Shaping a nanobody against a PadR-family regulator

The binder covers a surface of loops, neighbouring strands and helix edges on a PadR N-terminal domain-containing transcription regulator from Actinomycetes. All structures and binding outcomes here are computed, not measured.

Target sequence: MQPLPMITPAVVDVIEALMADLDPRWAMEIVKASGRSPGTVYLVLDRLERSGWVVSTWEDDFVREGPRRRLYRLKGDALPAARRAVAKPAVAQDPMSRPLPHPGV

Starting nanobody: EVQLLESGGGEVQPGGSLRLSCAASGFDFDWYALSWYRQAPGKQREWVSTISYIGTTKYAESVKGRFTISRDNAKNTLYLQMSSLRAEDTAVYYCAKRPLGSSDSGTIKGGLLYWGQGTLVTVKP

Predicted complex (target, then binder):
């Protein structure tokens, strides 16, 4: 897994969506959970996949009617970095303690 | 092809402990949430616990604080540590997985779960 050059709020929202459910998710579930547009979600997922944070596969046969959907999940070796990214939006410079959000937040 | 093999059941006294194991093969273990279910004689099979692909755990209210689900992806094995066992915990315990894509659609019924053969836990009266 390679570090991302920039962890934007959109990237954080997609990572949170990937961590929120028990199962890997397809893009429209990630759109709904993240509140980001489909275009943004696909760009973020592509970036995460190219950097080795995310892997994807097709859903299993006979799960539902219609074409199979592409499912996305975080890789195991990306989990520590992903947890840090979602835990530190404004307090990344204080990793041992997290003050309450209060500077204009 | 998909195989789930439960073990570790047995007889215990009330208040006792057991650890159940589920050896998995025939699928990419890391992709799947995994669950324990149980079925007491004459009753419907009921959900006990689930662990997500990233390790997030959920428990039925009846077992919270007494049971701990865990997974070892390197060994393709799911565990259930049971403690403070009660007579009502007597059941056949099953390891289960569901197909990828089934969790949120509402289109997947319980009949699409893959099950092991089960392991019997008996808590003596």
């Amino acid at each position: 897994m390679q570090p991302l050059p920039m962890i934007t709020p959109a990237v954080v929202d997609v990572i949170e969506a990937l961590m929120a459910d028990l199962d890997p998710r397809w893009a429209m579930e990630i759109v709904k959970a993240s509140g980001r547009s489909p275009g943004t979600v696909y760009l973020v997922l592509d970036r995460l996949e190219r950097s080795g944070w995310v892997v994807s596969t097709w859903e299993d046969d006979f799960v539902r009617e219609g074409p199979r959907r592409r499912l996305y999940r975080l890789k195991g070796d990306a989990l520590p970095a992903a947890r840090r990214a979602v835990a530190k939006p404004a307090v990344a410079q204080d990793p041992m303690s997290r003050p309450l959000p209060h500077p204009g937040v | 092809e998909v195989q789930l093999l439960e073990s570790g059941g047995g007889e215990v006294q009330p208040g006792g402990s057991l650890r159940l194991s589920c050896a998995a093969s025939g699928f990419d273990f890391d992709w799947y949430a995994l669950s324990w279910y149980r079925q007491a004689p004459g009753k419907q099979r009921e959900w006990v616990s689930t662990i997500s692909y990233i390790g997030t755990t959920k428990y039925a209210e009846s077992v919270k604080g007494r049971f701990t689900i865990s997974r070892d992806n390197a060994k393709n094995t799911l565990y259930l540590q049971m403690s403070s066992l009660r007579a009502e915990d007597t059941a056949v315990y099953y390891c289960a997985k569901r197909p990828l894509g089934s969790s949120d659609s509402g289109t997947i019924k319980g009949g699409l779960l893959y099950w092991g053969q089960g392991t019997l836990v008996t808590v003596k009266p």

Numbering is sequential along each chain, not by an antibody scheme. Residues belong to the binder unless marked as the target's, and CDR1, CDR2 and CDR3 are its binding loops. Each trial modifies the baseline, the best design so far.

1. Problem: Does predicted binding rise after I54V in CDR2 and S105E in CDR3? Solution: No, it stays flat, and neither is kept. Valine, also branched and nonpolar, preserves the packing on target M19 and L79 and the backbone hydrogen bond to target R83. Position 105 goes from no stable contact to grazing target D21.

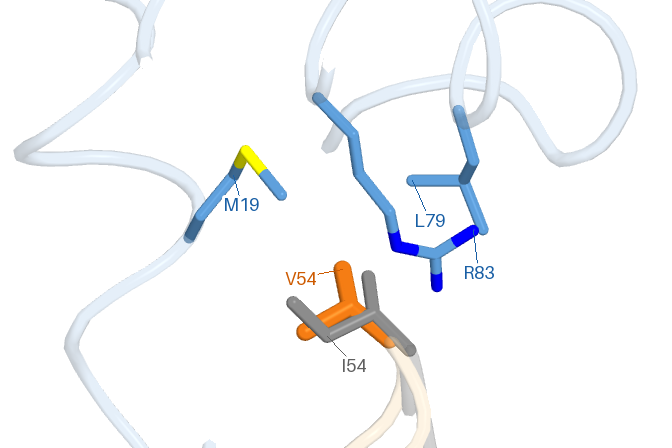
I54V beside target M19, L79 and R83, with the old side chain gray, the new orange and target residues blue. Throughout, dashed lines are the polar contacts of just the one model drawn; some don't hold up in repeat predictions, and the text doesn't count them.

2. Problem: Do W31Y in CDR1 and G101N in CDR3 hurt or help? Solution: They hurt predicted binding badly and are dropped. W31 lies across target P24, V55, S56, T57 and R73, while G101's backbone bonds to target R69. The variant cannot be placed reliably, so its contacts offer no explanation.

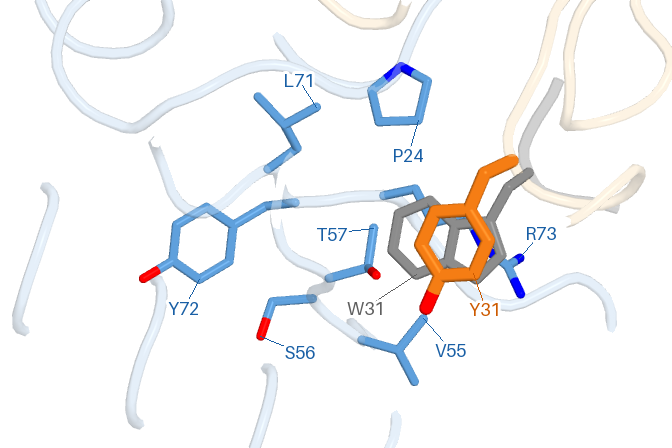
W31Y among target P24, V55, S56, T57 and R73.

3. Problem: Would S52G in CDR2 tighten or loosen the grip? Solution: Tighten it, by prediction, giving a new baseline. Serine rests against target L22; glycine hardly reaches it, but Y53 and T56 now pack there. Removing the side chain probably lets the loop settle around the leucine.

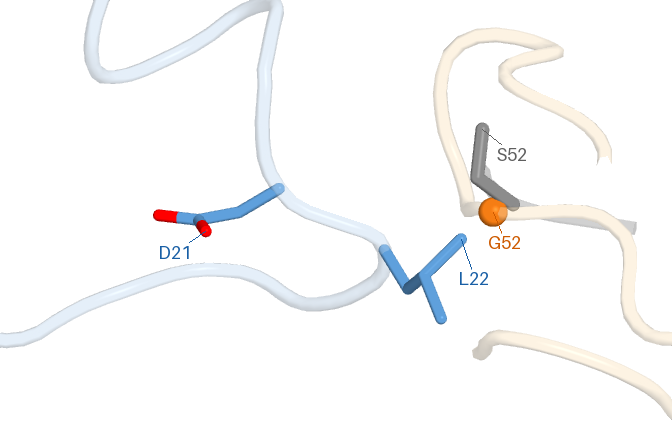
S52G beside target D21 and L22.

4. Problem: Does L100H in CDR3 undermine the baseline? Solution: Yes, predicted binding falls sharply, so leucine stays. Leucine packs on target P24 and D60 and bonds to the latter through its backbone. Histidine meets only target L71, and G101 loses its bond to target R69. The polar ring may unseat the loop.

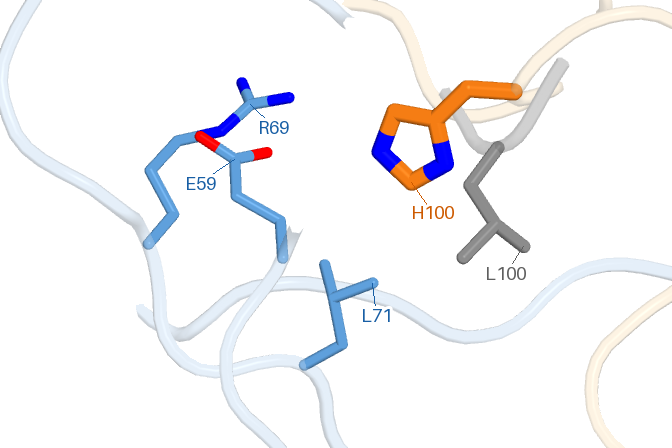
L100H near target E59, R69 and L71, with the old binder laid onto the new pose.

5. Problem: Should the variant with Y53W in CDR2 and S103R in CDR3 bind worse? Solution: No, it is expected to bind better, and both are kept. Tryptophan gives up tyrosine's hydrogen bonds to the target backbone at L18 and L74, but its larger ring packs on the latter. Position 103 trades a hydrogen bond to target D23 for salt bridges with target D21 and E29, despite the like charge of target R25 nearby. Either substitution could supply the gain.

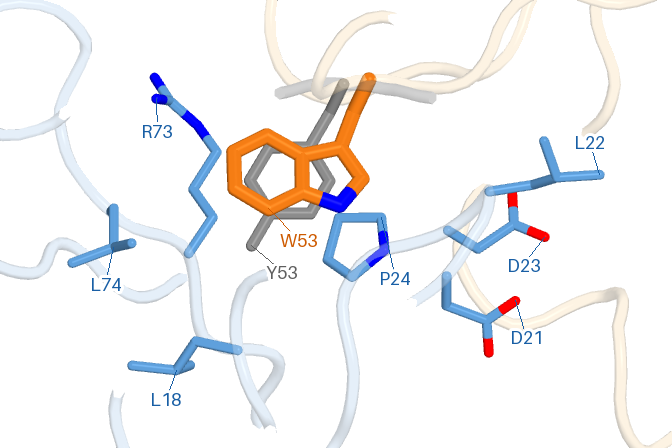
Y53W among target L18, L22, P24, R73 and L74.

6. Problem: Does predicted binding rise after L100K and R103Y in CDR3? Solution: No, it falls, and the baseline stands. Lysine keeps the backbone bonds to target D60 and adds a salt bridge. Tyrosine contacts target D23 but loses arginine's bridges to target D21 and E29, which may outweigh that addition.

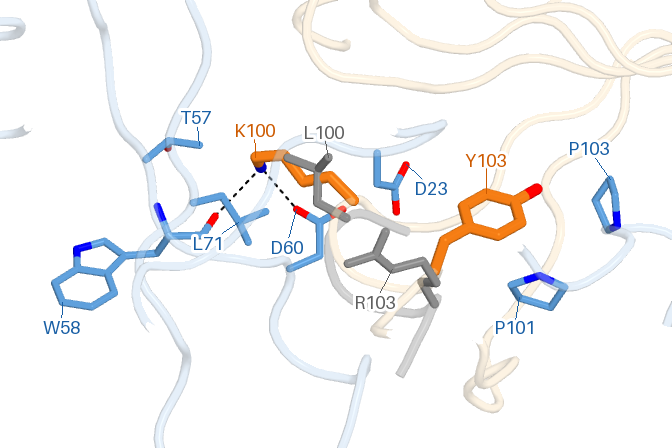
L100K and R103Y near target D23, T57, D60 and L71.

7. Problem: Do K58F in CDR2 and S102F in CDR3 hurt or help? Solution: They help predicted binding and join the baseline. K58 packs on target L22, whereas F58 only brushes it, and position 102 remains marginal near target V63. Elsewhere, D30 gains a salt bridge with target R73, W53 bonds to target A20's backbone and A33 meets target L22, although R103 loses its bridge to target D21. The benefit seems indirect and cannot be assigned to either substitution.

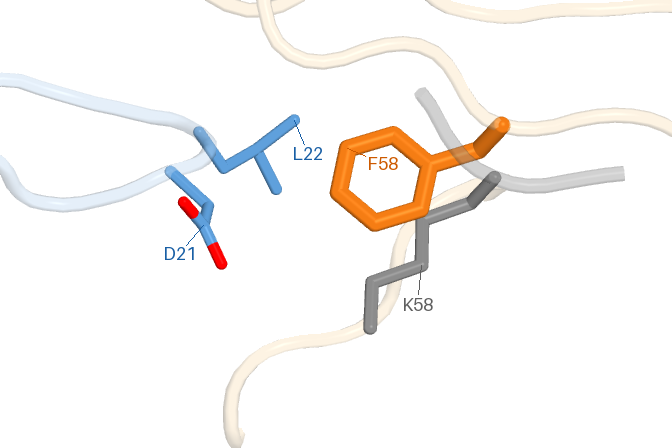
K58F beside target D21 and L22.

8. Problem: Would G52S and W53Y in CDR2 tighten or loosen the grip? Solution: Loosen it, as modelled, so neither is kept. Serine again presses on target L22, and T56 loses hold of target D21. Tyrosine recovers its earlier hydrogen bonds but lacks tryptophan's bond to target A20 and packing on target L74.

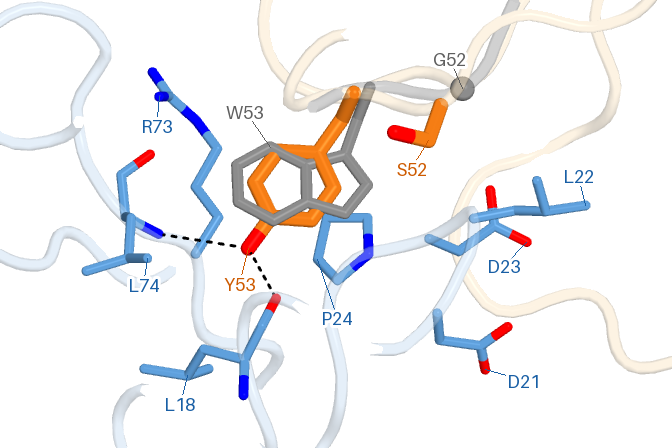
W53Y and G52S among target L18, D21, L22 and L74.

9. Problem: Does G52S alone undermine the baseline? Solution: Yes, predicted binding weakens, and glycine stays. Serine adds packing on target L22, but T56 again loses its hydrogen bond and packing with target D21. Even a small side chain appears to displace its neighbours, which could explain the previous trial without W53Y.

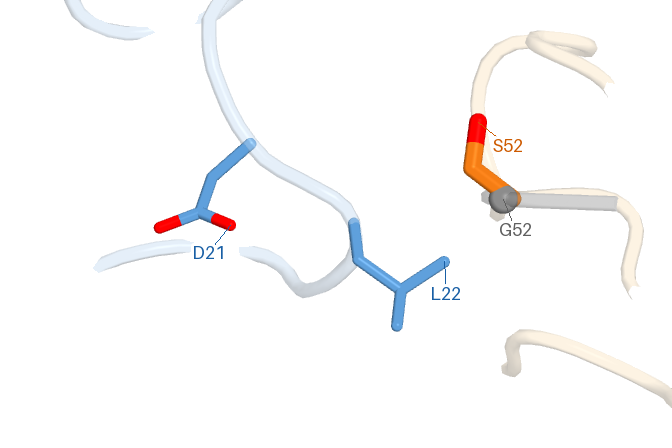
G52S beside target D21 and L22.

10. Problem: Should the variant with R98S and G106L in CDR3 bind worse? Solution: Yes, it is predicted to, and it is set aside. Serine loses arginine's salt bridge with target D23, while leucine turns a glancing contact with target L22 into packing. The lost charge pair may matter, but neither substitution is tested alone.

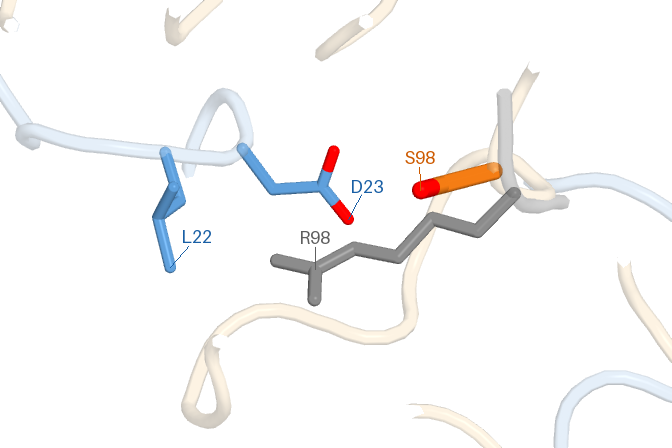
R98S near target L22 and D23.

11. Problem: Does predicted binding rise after G52I in CDR2? Solution: No, it falls steeply, so G52 remains. Isoleucine packs on target L22, but W53 loses its bonds to the target backbone at A20 and L22, and I54 its bond to target R83. The branched bulk probably wedges the loop away.

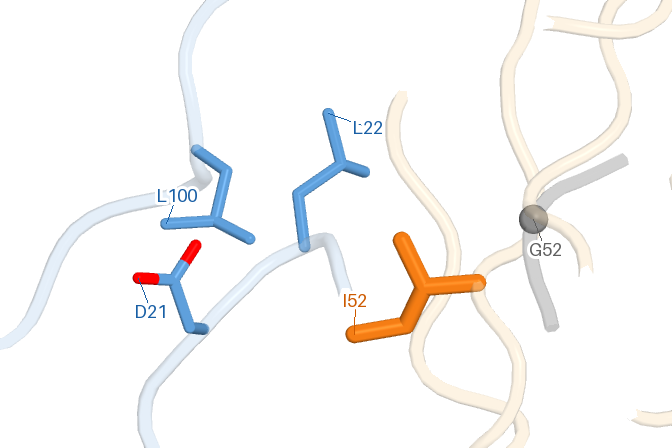
G52I beside target D21 and L22.

12. Problem: Do W53Y in CDR2 and R103S in CDR3 hurt or help? Solution: They greatly hurt predicted binding and are discarded. Tyrosine loses the packing on target L74, and serine cannot form arginine's salt bridge with target E29. The binder shifts, parting D30 from target R73 and W31 from target L71 and Y72. This supports W53 and R103 as a pair.

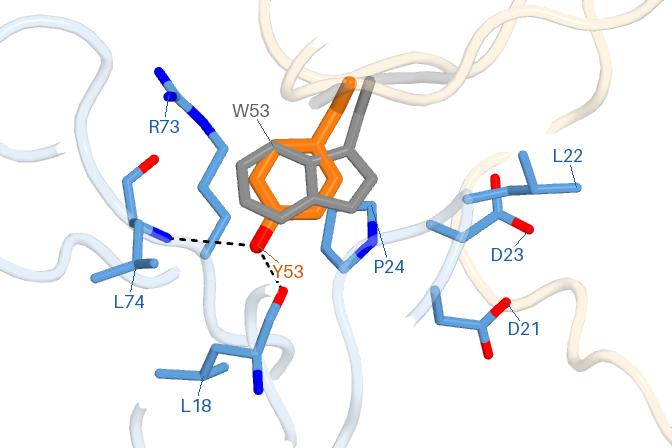
W53Y among target L18, L22, P24, R73 and L74.

13. Problem: Would D30F in CDR1 and F102L in CDR3 tighten or loosen the grip? Solution: The prediction is a far looser grip, so the baseline holds. D30F removes the charge that pairs with target R73, while F102L replaces a ring that only skims target D23 and V63. The charge loss is the likelier cause, but no dependable pose confirms it.

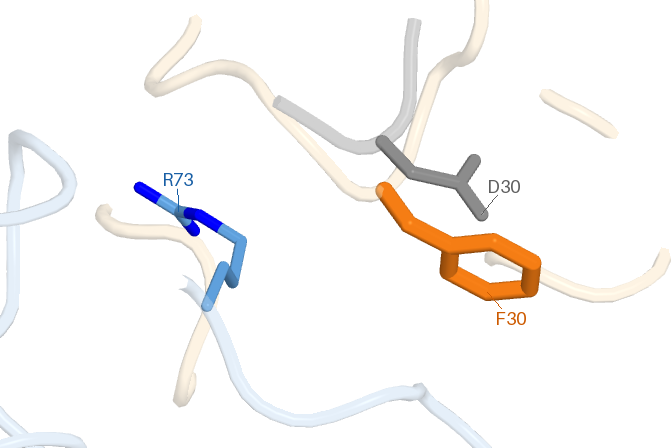
D30F beside target R73.

14. Problem: Does I108P in CDR3 undermine the baseline? Solution: No, predicted binding keeps pace, though proline is not adopted. A faint contact with target L22 disappears. So do R98's bridge to target D23 and I54's bond to target R83, suggesting that neither is essential.

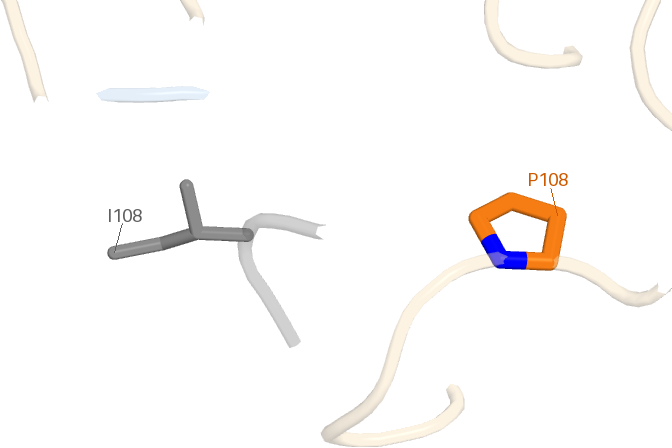
I108P, with the old binder laid onto the new pose and no target residue close enough to draw.

15. Problem: Should the variant with G101H and F102Y in CDR3 bind worse? Solution: Yes, far worse by prediction, and both are dropped. Light contacts become packing, histidine on target V63 and tyrosine on target W26 and R69. However, L100 loses its backbone pairing with target D60, and I54 and T56 lose hydrogen bonds. The added bulk may distort the fit.

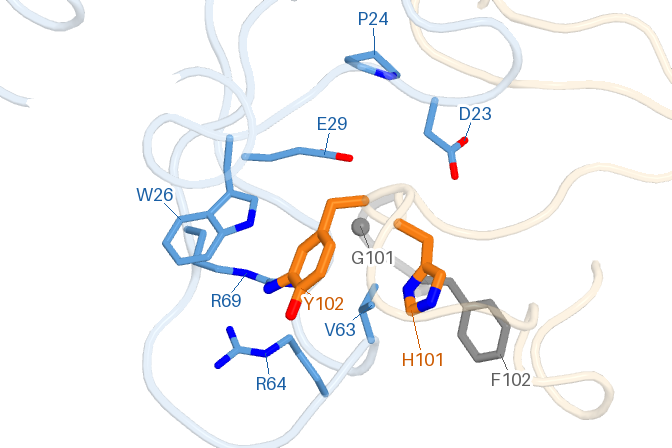
G101H and F102Y near target W26, V63 and R69.

16. Problem: Does predicted binding rise after W53V in CDR2 and L100R in CDR3? Solution: No, it falls far, leaving the baseline unchanged. Valine removes the broad ring lying against target D23, P24, R73 and L74, and arginine puts a long, charged chain where leucine meets target D60 and L71. With no trustworthy pose, the cause remains unresolved.

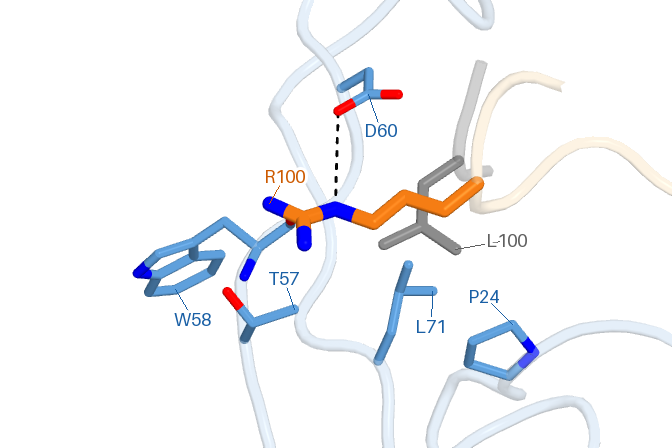
L100R near target P24, T57, D60 and L71.

17. Problem: Does D30Y in CDR1 hurt or help? Solution: It hurts predicted binding severely, so aspartate stays. Tyrosine packs against target R73 and bonds to it through its backbone, but the salt bridge is gone. This lone substitution suggests that packing cannot replace the negative charge.

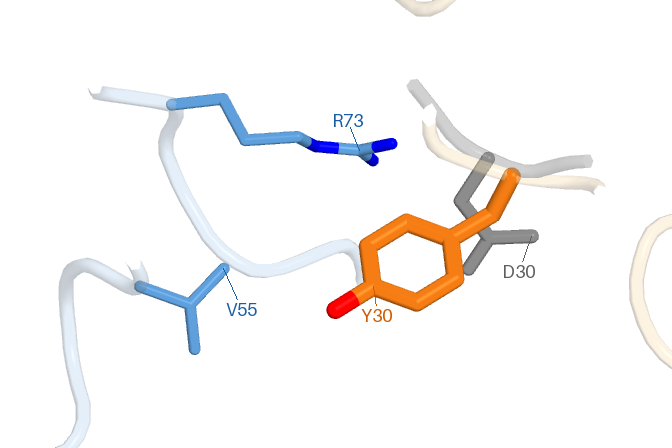
D30Y beside target V55 and R73.

The best design comes from trial 7 and carries S52G, Y53W, K58F, S102F and S103R. It is predicted to bind far better than the start, with a confidently modelled interface.

Final sequence: EVQLLESGGGEVQPGGSLRLSCAASGFDFDWYALSWYRQAPGKQREWVSTIGWIGTTFYAESVKGRFTISRDNAKNTLYLQMSSLRAEDTAVYYCAKRPLGFRDSGTIKGGLLYWGQGTLVTVKP

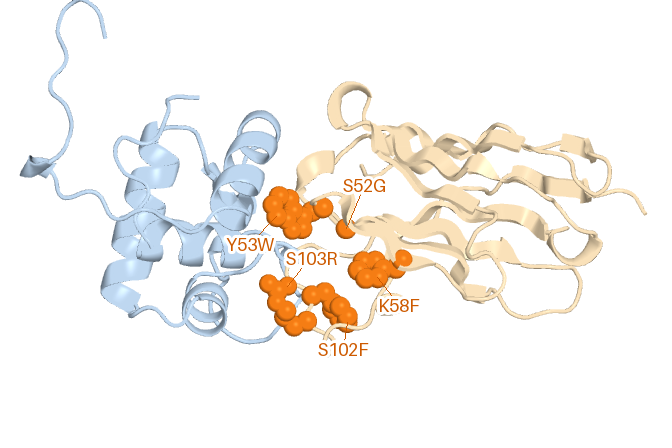
The final complex, with the target pale blue, the binder pale orange and side chains that differ from the start as orange spheres.

The predictions favor a close fit around target L22 and P24, with glycine at 52 leaving room and tryptophans at 31 and 53 supplying broad surfaces. Position 54 accepts isoleucine or valine against target M19 and L79. Leucine at 100, beside G101, suits backbone pairing with target D60. Opposite charges complete the interface: D30 with target R73, R103 with target E29 and, less certainly, R98 with target D23. F58 and F102 are favored together, though they make little contact.

The clearest things to avoid, each tested alone, are a side chain at 52, histidine at 100 and tyrosine at 30; the other preferences rest on paired substitutions. In these models, extra packing seldom compensates for disturbing the surrounding hydrogen bonds and salt bridges.